Q: The target is an amidohydrolase-related domain-containing protein from Burkholderiales.

Target sequence: MTSIASAASGRDGSMDAPFSTGTHAPAFAVPEGACDCHMHLFDNASPYAGPDVLKHQDATPQDYRALQRRLGTSRNVVVQPSSYGLDNRVLVAGLKALGDSARGVAVVDLTATASQLRDLEDAGVVGVRFNLVQAGATHERMLEDVAELIRPFGWHIQIHAHAATLIGLADRLARLQVPVVIDHYARLNVSPELRPSLEDSVFRLLSTGCAWLKLSAPYIASPQSTGYEDLESFAQRLSAMYPDRLVWGTDWPHVTEGGHKPDDAVLMGLLSRWFSADEITRILVDNPRALYGFDI

Starting minibinder: MSKQPNLLSPRTYARLRRRARRFARLLAHPERLSDDDLDEIWEEFKPAVRLARFGDDELVAAYQRVLQRYNAIFYAREAAR

Predicted starting complex, target first:
């Protein structure tokens, strides 16, 4: 039951969410089952991995639920921030609080035991992340060893890397024999001189049928602050050639964006400017279901 | 938090503990290590940790501490390049 005053007031005035600018829903019809494939949780009762990591105030499952209500998403992927290194306890607690609508991406290194991997699997973890942009618990020399550990679970490896690093790793990633997920538009325009080689590496990886790309955090991949037109043709060509290989995410709570958080509804709105309704459903619903193992 | 049982023989366990201490000593003086030395340590470390994962939490933690030292050296050299 919906009254006009209640529906309008609830959508506009009560849609505030921590760590996201603005109060409006996205300017397009968000499909049922839409997934935010990249967000983080923070609990300052848990120790950070060291003094030089990126820190953030508490960003809880309850805080994130407010963003879901605003955006109209109903699924999410909790990604371990590099800030906690190998300590996945905040991630695991968050997955338990969020329930079966959430999946996890943890951080492990080559010392991970079978017991540790089983515990993560039981909590809803389906992959591991190599953040090669931040000095931390993992580096590229571990890729094949970690791939060997996780392959029996059917997990993927998610990569955040500078352009030169990704270009240099492309052949190794293609041969890992686990799915690979490339973060944040591959940081396409951070090093514009490398963009042609970087695009070639991304398209070649996606052509293997075992690689995916996250359309997330365009402010990490582009010097623009609005519109992100410098990413548009890349995103459109990827969807046209590899329609089953793109997923979307917020990167909430936007740790790198200090005291000026982006408007997640505006960022999500890029999908409606760049893609058809059918492409949006693939990116937000069908592709996440395949990659992260949601039941519907 | 599941506890890791020890599945290694006492002889293998003791050898891996000694190897972890040797790795720790080699990495304690990074100024004495060339890039080739770090590569050799890495290639010796990998098969050792492959076995150590079948040990108990104490043995695994010893190898985790070695790896943390190696990673710190690796990243410090990366930043200096």
């Amino acid at each position: 039951m919906t009254s006009i005053a209640s529906a309008a007031s609830g959508r506009d005035g009560s849609m505030d969410a921590p760590f996201s600018t603005g109060t409006h829903a996205p300017a397009f019809a968000v499909p049922e089952g839409a997934c935010d494939c990249h967000m983080h949780l923070f609990d300052n009762a848990s120790p950070y991995a060291g003094p030089d990591v990126l820190k953030h105030q508490d960003a809880t499952p309850q805080d994130y639920r407010a963003l879901q209500r605003r955006l109209g998403t109903s699924r999410n992927v909790v990604v371990q921030p590099s800030s906690y290194g190998l300590d996945n306890r905040v991630l695991v607690a968050g997955l338990k609080a969020l329930g079966d609508s959430a999946r996890g991406v943890a951080v492990v290194d080559l010392t991970a035991t079978a017991s540790q991997l089983r515990d993560l699997e039981d909590a809803g973890v389906v992959g591991v992340r190599f953040n090669l942009v931040q000095a931390g618990a993992t580096h590229e020399r571990m890729l094949e060893d970690v791939a060997e550990l996780i392959r029996p679970f059917g997990w993927h490896i998610q990569i955040h890397a500078h352009a030169a690093t990704l270009i240099g790793l492309a052949d190794r990633l293609a041969r890992l024999q686990v799915p690979v997920v490339i973060d944040h538009y591959a940081r396409l325009n951070v090093s514009p001189e490398l963009r042609p080689s970087l695009e070639d590496s991304v398209f070649r990886l996606l052509s293997t049928g075992c690689a995916w790309l996250k359309l997330s955090a365009p402010y990490i991949a582009s010097p623009q602050s609005t519109g992100y037109e410098d990413l548009e043709s890349f995103a459109q060509r990827l969807s046209a050639m590899y329609p089953d290989r793109l997923v979307w995410g917020t990167d909430w709570p936007h740790v790198t964006e200090g005291g000026h958080k982006p408007d997640d509804a505006v960022l999500m709105g890029l999908l409606s400017r760049w893609f058809s309704a059918d492409e949006i459903t693939r990116i937000l619903v069908d592709n996440p279901r395949a990659l992260y193992g949601f039941d519907i | 938090m599941s506890k890791q049982p020890n599945l290694l023989s006492p002889r293998t366990y003791a050898r891996l503990r000694r190897r972890a201490r040797r790795f720790a000593r080699l990495l304690a003086h990074p100024e004495r290590l060339s890039d080739d030395d770090l590569d050799e340590i890495w290639e010796e470390f990998k098969p050792a940790v492959r076995l150590a994962r079948f040990g108990d939490d104490e043995l695994v933690a010893a190898y985790q501490r070695v790896l943390q030292r190696y990673n710190a050296i690796f990243y410090a050299r990366e930043a200096a390049r």

Every structure and outcome here is computed rather than measured.

In the first trial, does K46E in the binder improve predicted binding, or is it a liability?

A: It is predicted to be a major liability. The binder's Lys46, on helix 2, forms a salt bridge with the target's Asp145. Glutamate puts a negative charge beside that aspartate, probably turning attraction into repulsion. The starting design remains the baseline, the best so far, on which the next trial builds.

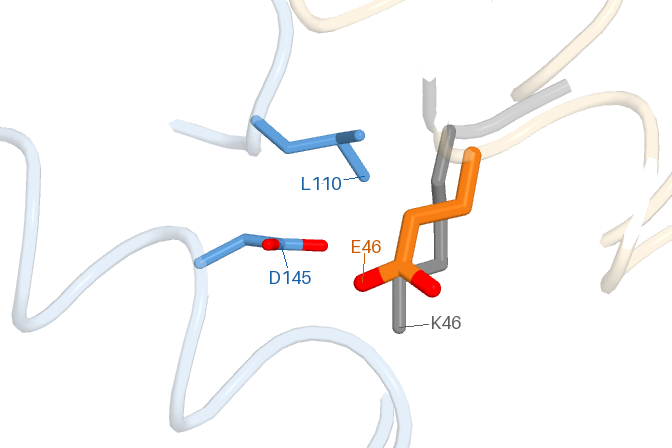
K46E beside target Leu110 and Asp145, with the old side chain in gray, the new one in orange and target residues in blue. In every panel, a dashed line is a polar contact in that particular model; the discussion ignores those that don't recur across predictions.

Q: How does N71L compare with the baseline in predicted affinity?

A: It outperforms it. Asn71, on helix 3, hydrogen-bonds to the target's His139 and the backbone of Ala137. Leucine gives up both bonds but still rests against His139, while binder Gln64 and Gln68 pick up target Leu86, and Gln68 bonds to target Asp109. Nonpolar packing may suit this spot better, though the neighboring gains could also contribute. N71L is carried forward.

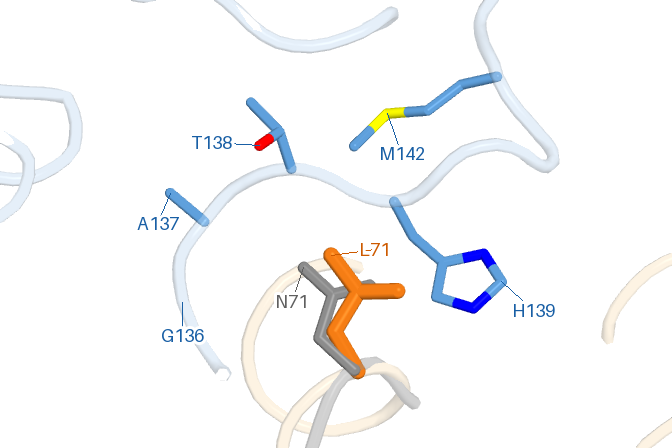
N71L with target Ala137, Thr138, His139 and Met142.

Q: Were the binder to carry V60I, how would it fare?

A: Likely worse than the baseline. Val60, on helix 3, sits against the target's Thr113, whereas isoleucine only grazes Thr111 and Thr113. Binder Ser2 and Gln4 also lose their hydrogen bonds to target Asp119 and Ser115. The larger side chain may fit less comfortably, and valine stays.

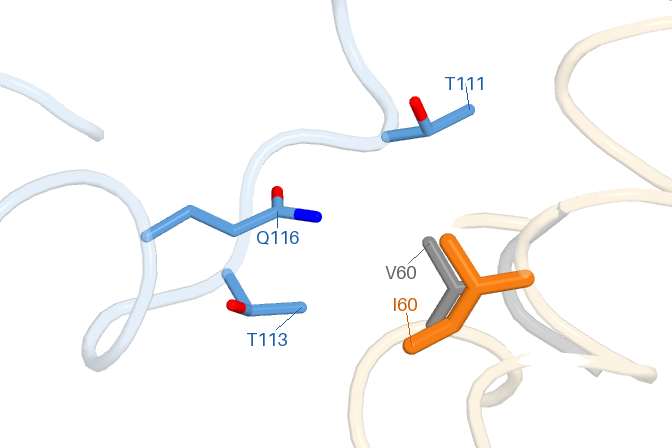
V60I with target Thr111, Thr113 and Gln116.

Q: Would you expect L67Q to loosen the binder's hold?

A: No, the predicted hold is essentially unchanged. Leu67, on helix 3, lies against the target's Asp109, Thr111 and Met142. Glutamine keeps the Asp109 contact and hydrogen-bonds to both that residue and the Leu110 backbone. Hydrogen bonds from binder Gln4, Arg53 and Gln68 disappear, so gains and losses may cancel. The substitution is not adopted.

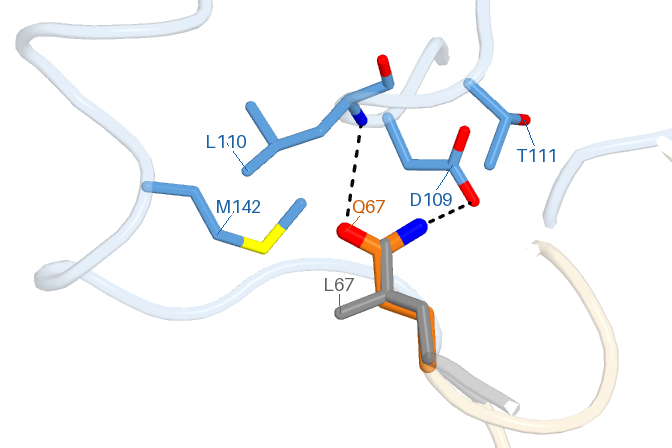
L67Q with target Asp109, Leu110, Thr111 and Met142.

Q: Does Y75Q improve binding, or is it a liability?

A: Neither; it is predicted to be neutral. Tyr75, on helix 3, touches the target's Ala135, Gly136 and His139 and hydrogen-bonds to the Thr138 backbone. Glutamine retains that bond and the Ala135 contact, and a new bond to the Gly136 backbone perhaps makes up for the missing ring. The baseline keeps tyrosine.

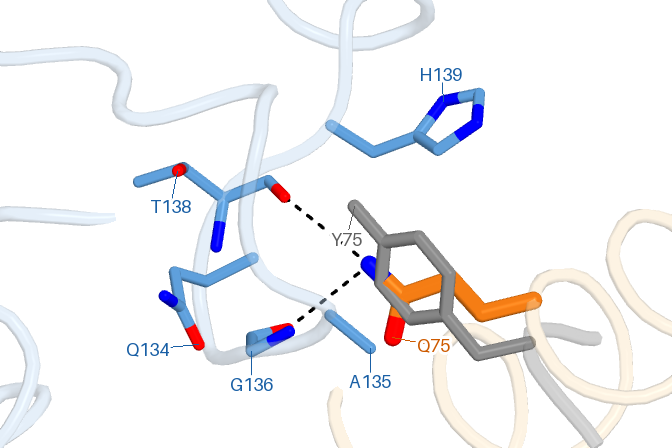
Y75Q with target Ala135, Gly136, Thr138 and His139.

Q: I would like to know how E78D compares with the baseline.

A: Its predicted affinity is a close match. Glu78, on helix 3, only brushes the target's His139, and the shorter aspartate makes no lasting contact. There seems to be little to lose, and glutamate stays.

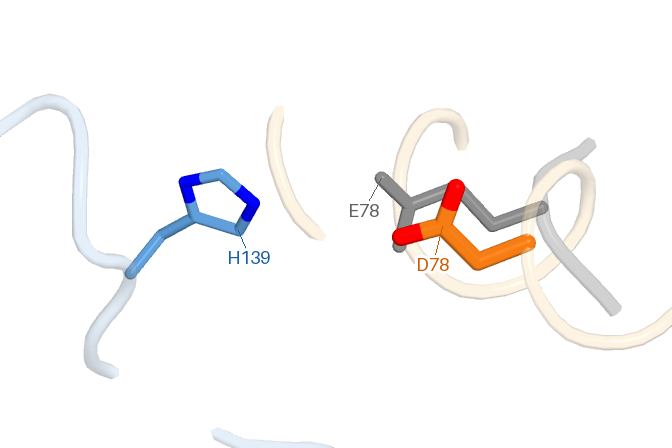
E78D with target His139.

Q: Were the binder to carry F45L+R53F+E78M, how would it fare?

A: Likely far worse. In the baseline, Arg53 on helix 2 hydrogen-bonds to the target's Leu110 backbone and leans on Thr111 and Leu149. Binder Phe45, also on helix 2, and Glu78 only skim target Leu110 and His139, respectively. The variant cannot be placed reliably, so its contacts are unknown. Losing the arginine is a plausible cause, but no substitution is isolated, and none is kept.

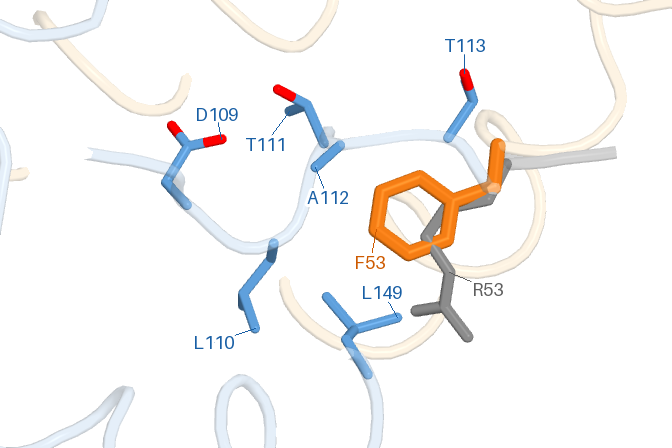
R53F with target Leu110, Thr111 and Leu149.

Q: Would you expect F74Y to loosen the hold?

A: No, the computed hold is about the same. Phe74, on helix 3, lies against the target's His139 and Arg141, and so does tyrosine. The added hydroxyl apparently finds no useful partner, and the baseline stands.

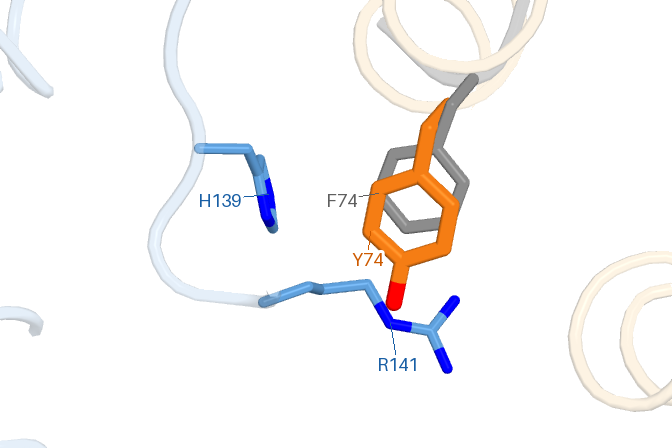
F74Y with target His139 and Arg141.

Q: Does A14R+K46R+L67Q help binding or hinder it?

A: It improves predicted binding. Position 14, on helix 1, has no stable target contact as either alanine or arginine. Arg46 preserves the salt bridge to target Asp145, and Gln67 again bonds to target Asp109 and the Leu110 backbone. Since L67Q alone is neutral, the gain probably involves the other substitutions or their combination. Arginine's broad charged group may suit the aspartate, but this trial cannot establish that. All three enter the baseline.

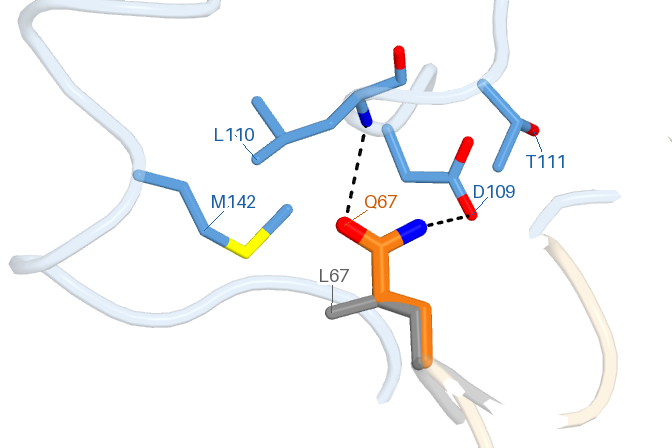
L67Q, from the combined variant, with target Asp109, Leu110, Thr111 and Met142.

Q: How does V49Y+Y63F+Y75N compare with that baseline?

A: Its predicted affinity falls far short. Val49, on helix 2, nestles against the target's Leu110 and Thr111. On helix 3, Tyr63 hardly reaches target Thr111, while Tyr75 covers the target loop around Thr138. No dependable arrangement emerges for the variant. Tyrosine might crowd the valine's place, or asparagine might be too short for the loop, but these effects cannot be separated. All are dropped.

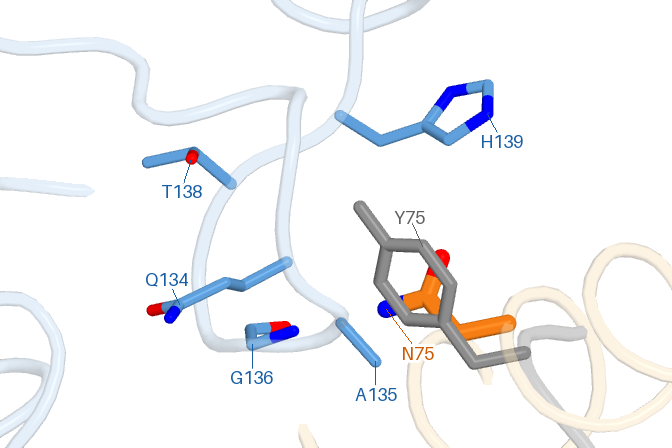
Y75N with target Ala135, Gly136, Thr138 and His139, the variant overlaid on the earlier design's pose.

Q: How would the binder fare with R46N?

A: Likely much worse than the baseline. Arg46's salt bridge to the target's Asp145 becomes a hydrogen bond from a shorter, uncharged side chain. Binder Gln67 also loses its bond to target Leu110, and binder Phe74 loses touch with target Arg141. Together with K46E, this suggests that the position needs positive charge and reach. Arginine stays.

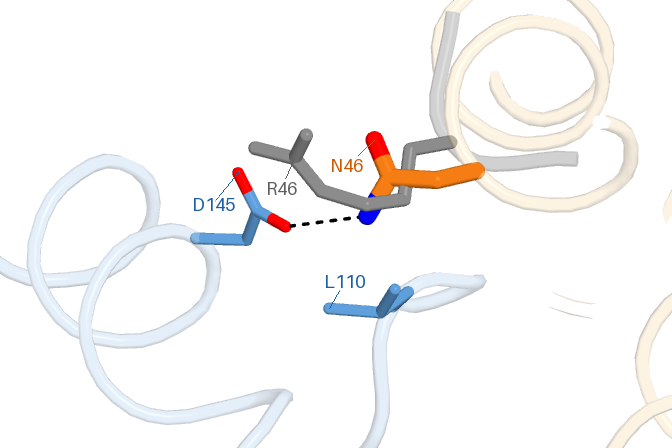
R46N with target Leu110 and Asp145.

Q: Would you expect R46L+R53Q+Y70F to loosen the hold?

A: Yes, the predicted hold loosens greatly. In the baseline, Arg46 pairs with target Asp145, Arg53 rests on target Thr111 and Leu149, and Tyr70 on helix 3 hydrogen-bonds to target Arg141. The variant's placement is too uncertain to give contacts, but leucine lacks the charge for the salt bridge and phenylalanine lacks the hydroxyl for the hydrogen bond. Any of the three substitutions could contribute, and the baseline is unchanged.

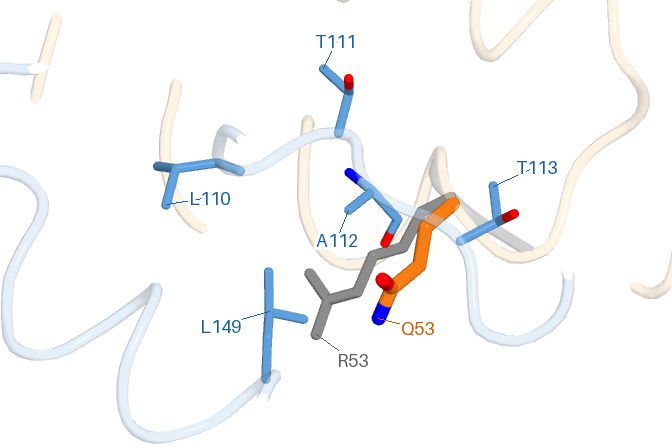
R53Q with target Leu110, Thr111 and Leu149, the variant overlaid on the earlier design's pose.

Q: Is Q4D an improvement or a liability?

A: Neither, according to the prediction. Gln4, in the binder's N-terminal loop, touches the target's Thr113, while aspartate hydrogen-bonds to Thr113 and Ser115. Those bonds may only repay the cost of drawing a charged group away from water. Glutamine is retained.

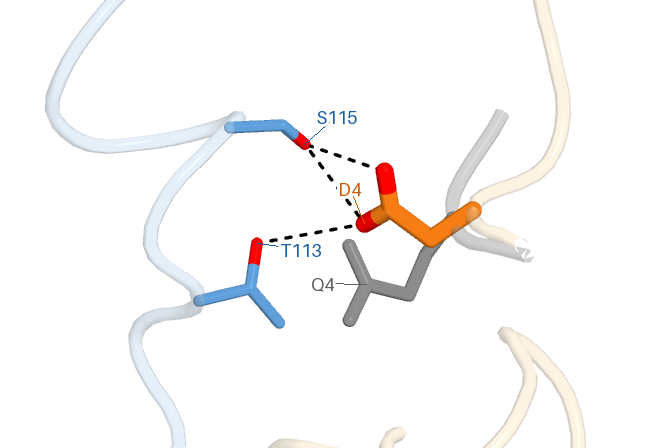
Q4D with target Thr113 and Ser115.

Q: How does D39Y compare with the baseline in predicted affinity?

A: It falls far below it. Asp39, on helix 2, forms a salt bridge with the target's Arg141, whereas tyrosine finds no consistent partner. The binder shifts on the target, and its Tyr70 also loses its bond to Arg141. The charge pair probably helps hold the binder in position, and aspartate stays.

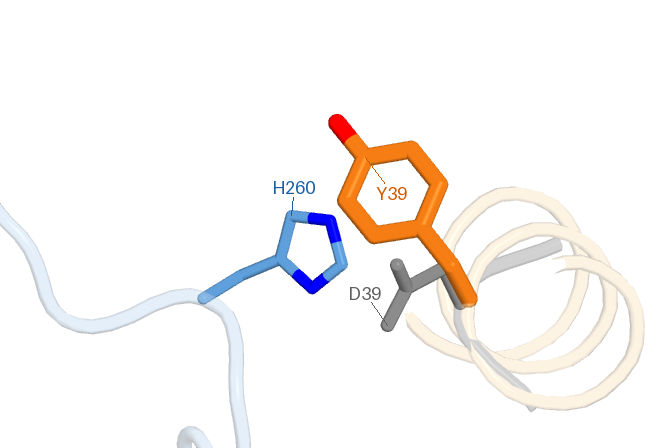
D39Y with target His260, the old binder overlaid on the new pose.

Q: Were the binder to carry F74L, how would it fare?

A: Likely better than the baseline. Leucine keeps Phe74's contacts with the target's His139 and Arg141. Nearby, binder Leu71 gains packing against target Thr138 and His139, and binder Gln4 recovers its hydrogen bond to target Ser115. With phenylalanine and tyrosine on par earlier, a smaller nonpolar side chain may let helix 3 settle better than either ring does. F74L is carried forward.

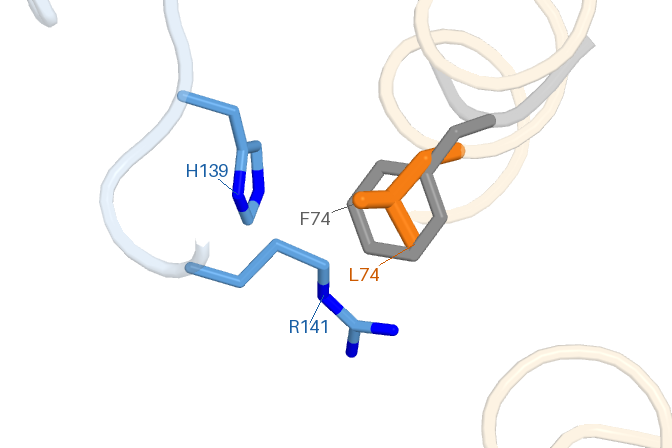
F74L with target His139 and Arg141.

Q: Which design is best overall?

A: The one carrying A14R+K46R+L67Q+N71L+F74L. It is predicted to bind far better than the starting design, with a confidently modelled interface.

Final sequence: MSKQPNLLSPRTYRRLRRRARRFARLLAHPERLSDDDLDEIWEEFRPAVRLARFGDDELVAAYQRVQQRYLAILYAREAAR

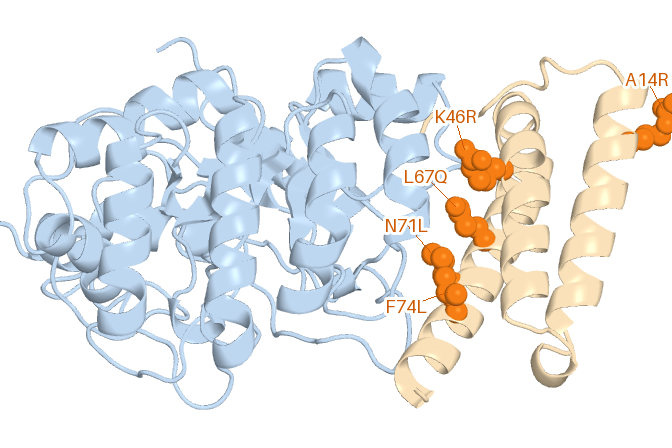
The whole final complex, with the target in pale blue, the binder in pale orange and side chains that differ from the start as orange spheres.

Q: What does this target want from a binder?

A: The predictions favor complementary charges along helix 2: aspartate at 39 for the target's Arg141, and a long, positive side chain at 46 for its Asp145. Binder Arg50 adds a salt bridge to target Glu148, though no trial tests it. Alongside these, binder Trp42, Val49 and Arg53 cover the target patch formed by Leu110, Thr111, Met142 and Leu149.

On helix 3, they favor leucines at 71 and 74 around the target's His139, and valine over isoleucine at 60, against its Thr113. Binder Tyr70 supplies a hydrogen bond to target Arg141. Position 67 accepts leucine or glutamine, and position 75 tyrosine or glutamine, so extra hydrogen bonds do not by themselves promise a gain.

The clearest things to avoid are reversing or removing the charge at 46 and replacing Asp39 with a bulky, uncharged ring. Combinations that alter binder Val49, Arg53 or Tyr70 are also predicted to fare badly, although the share of each position remains unresolved.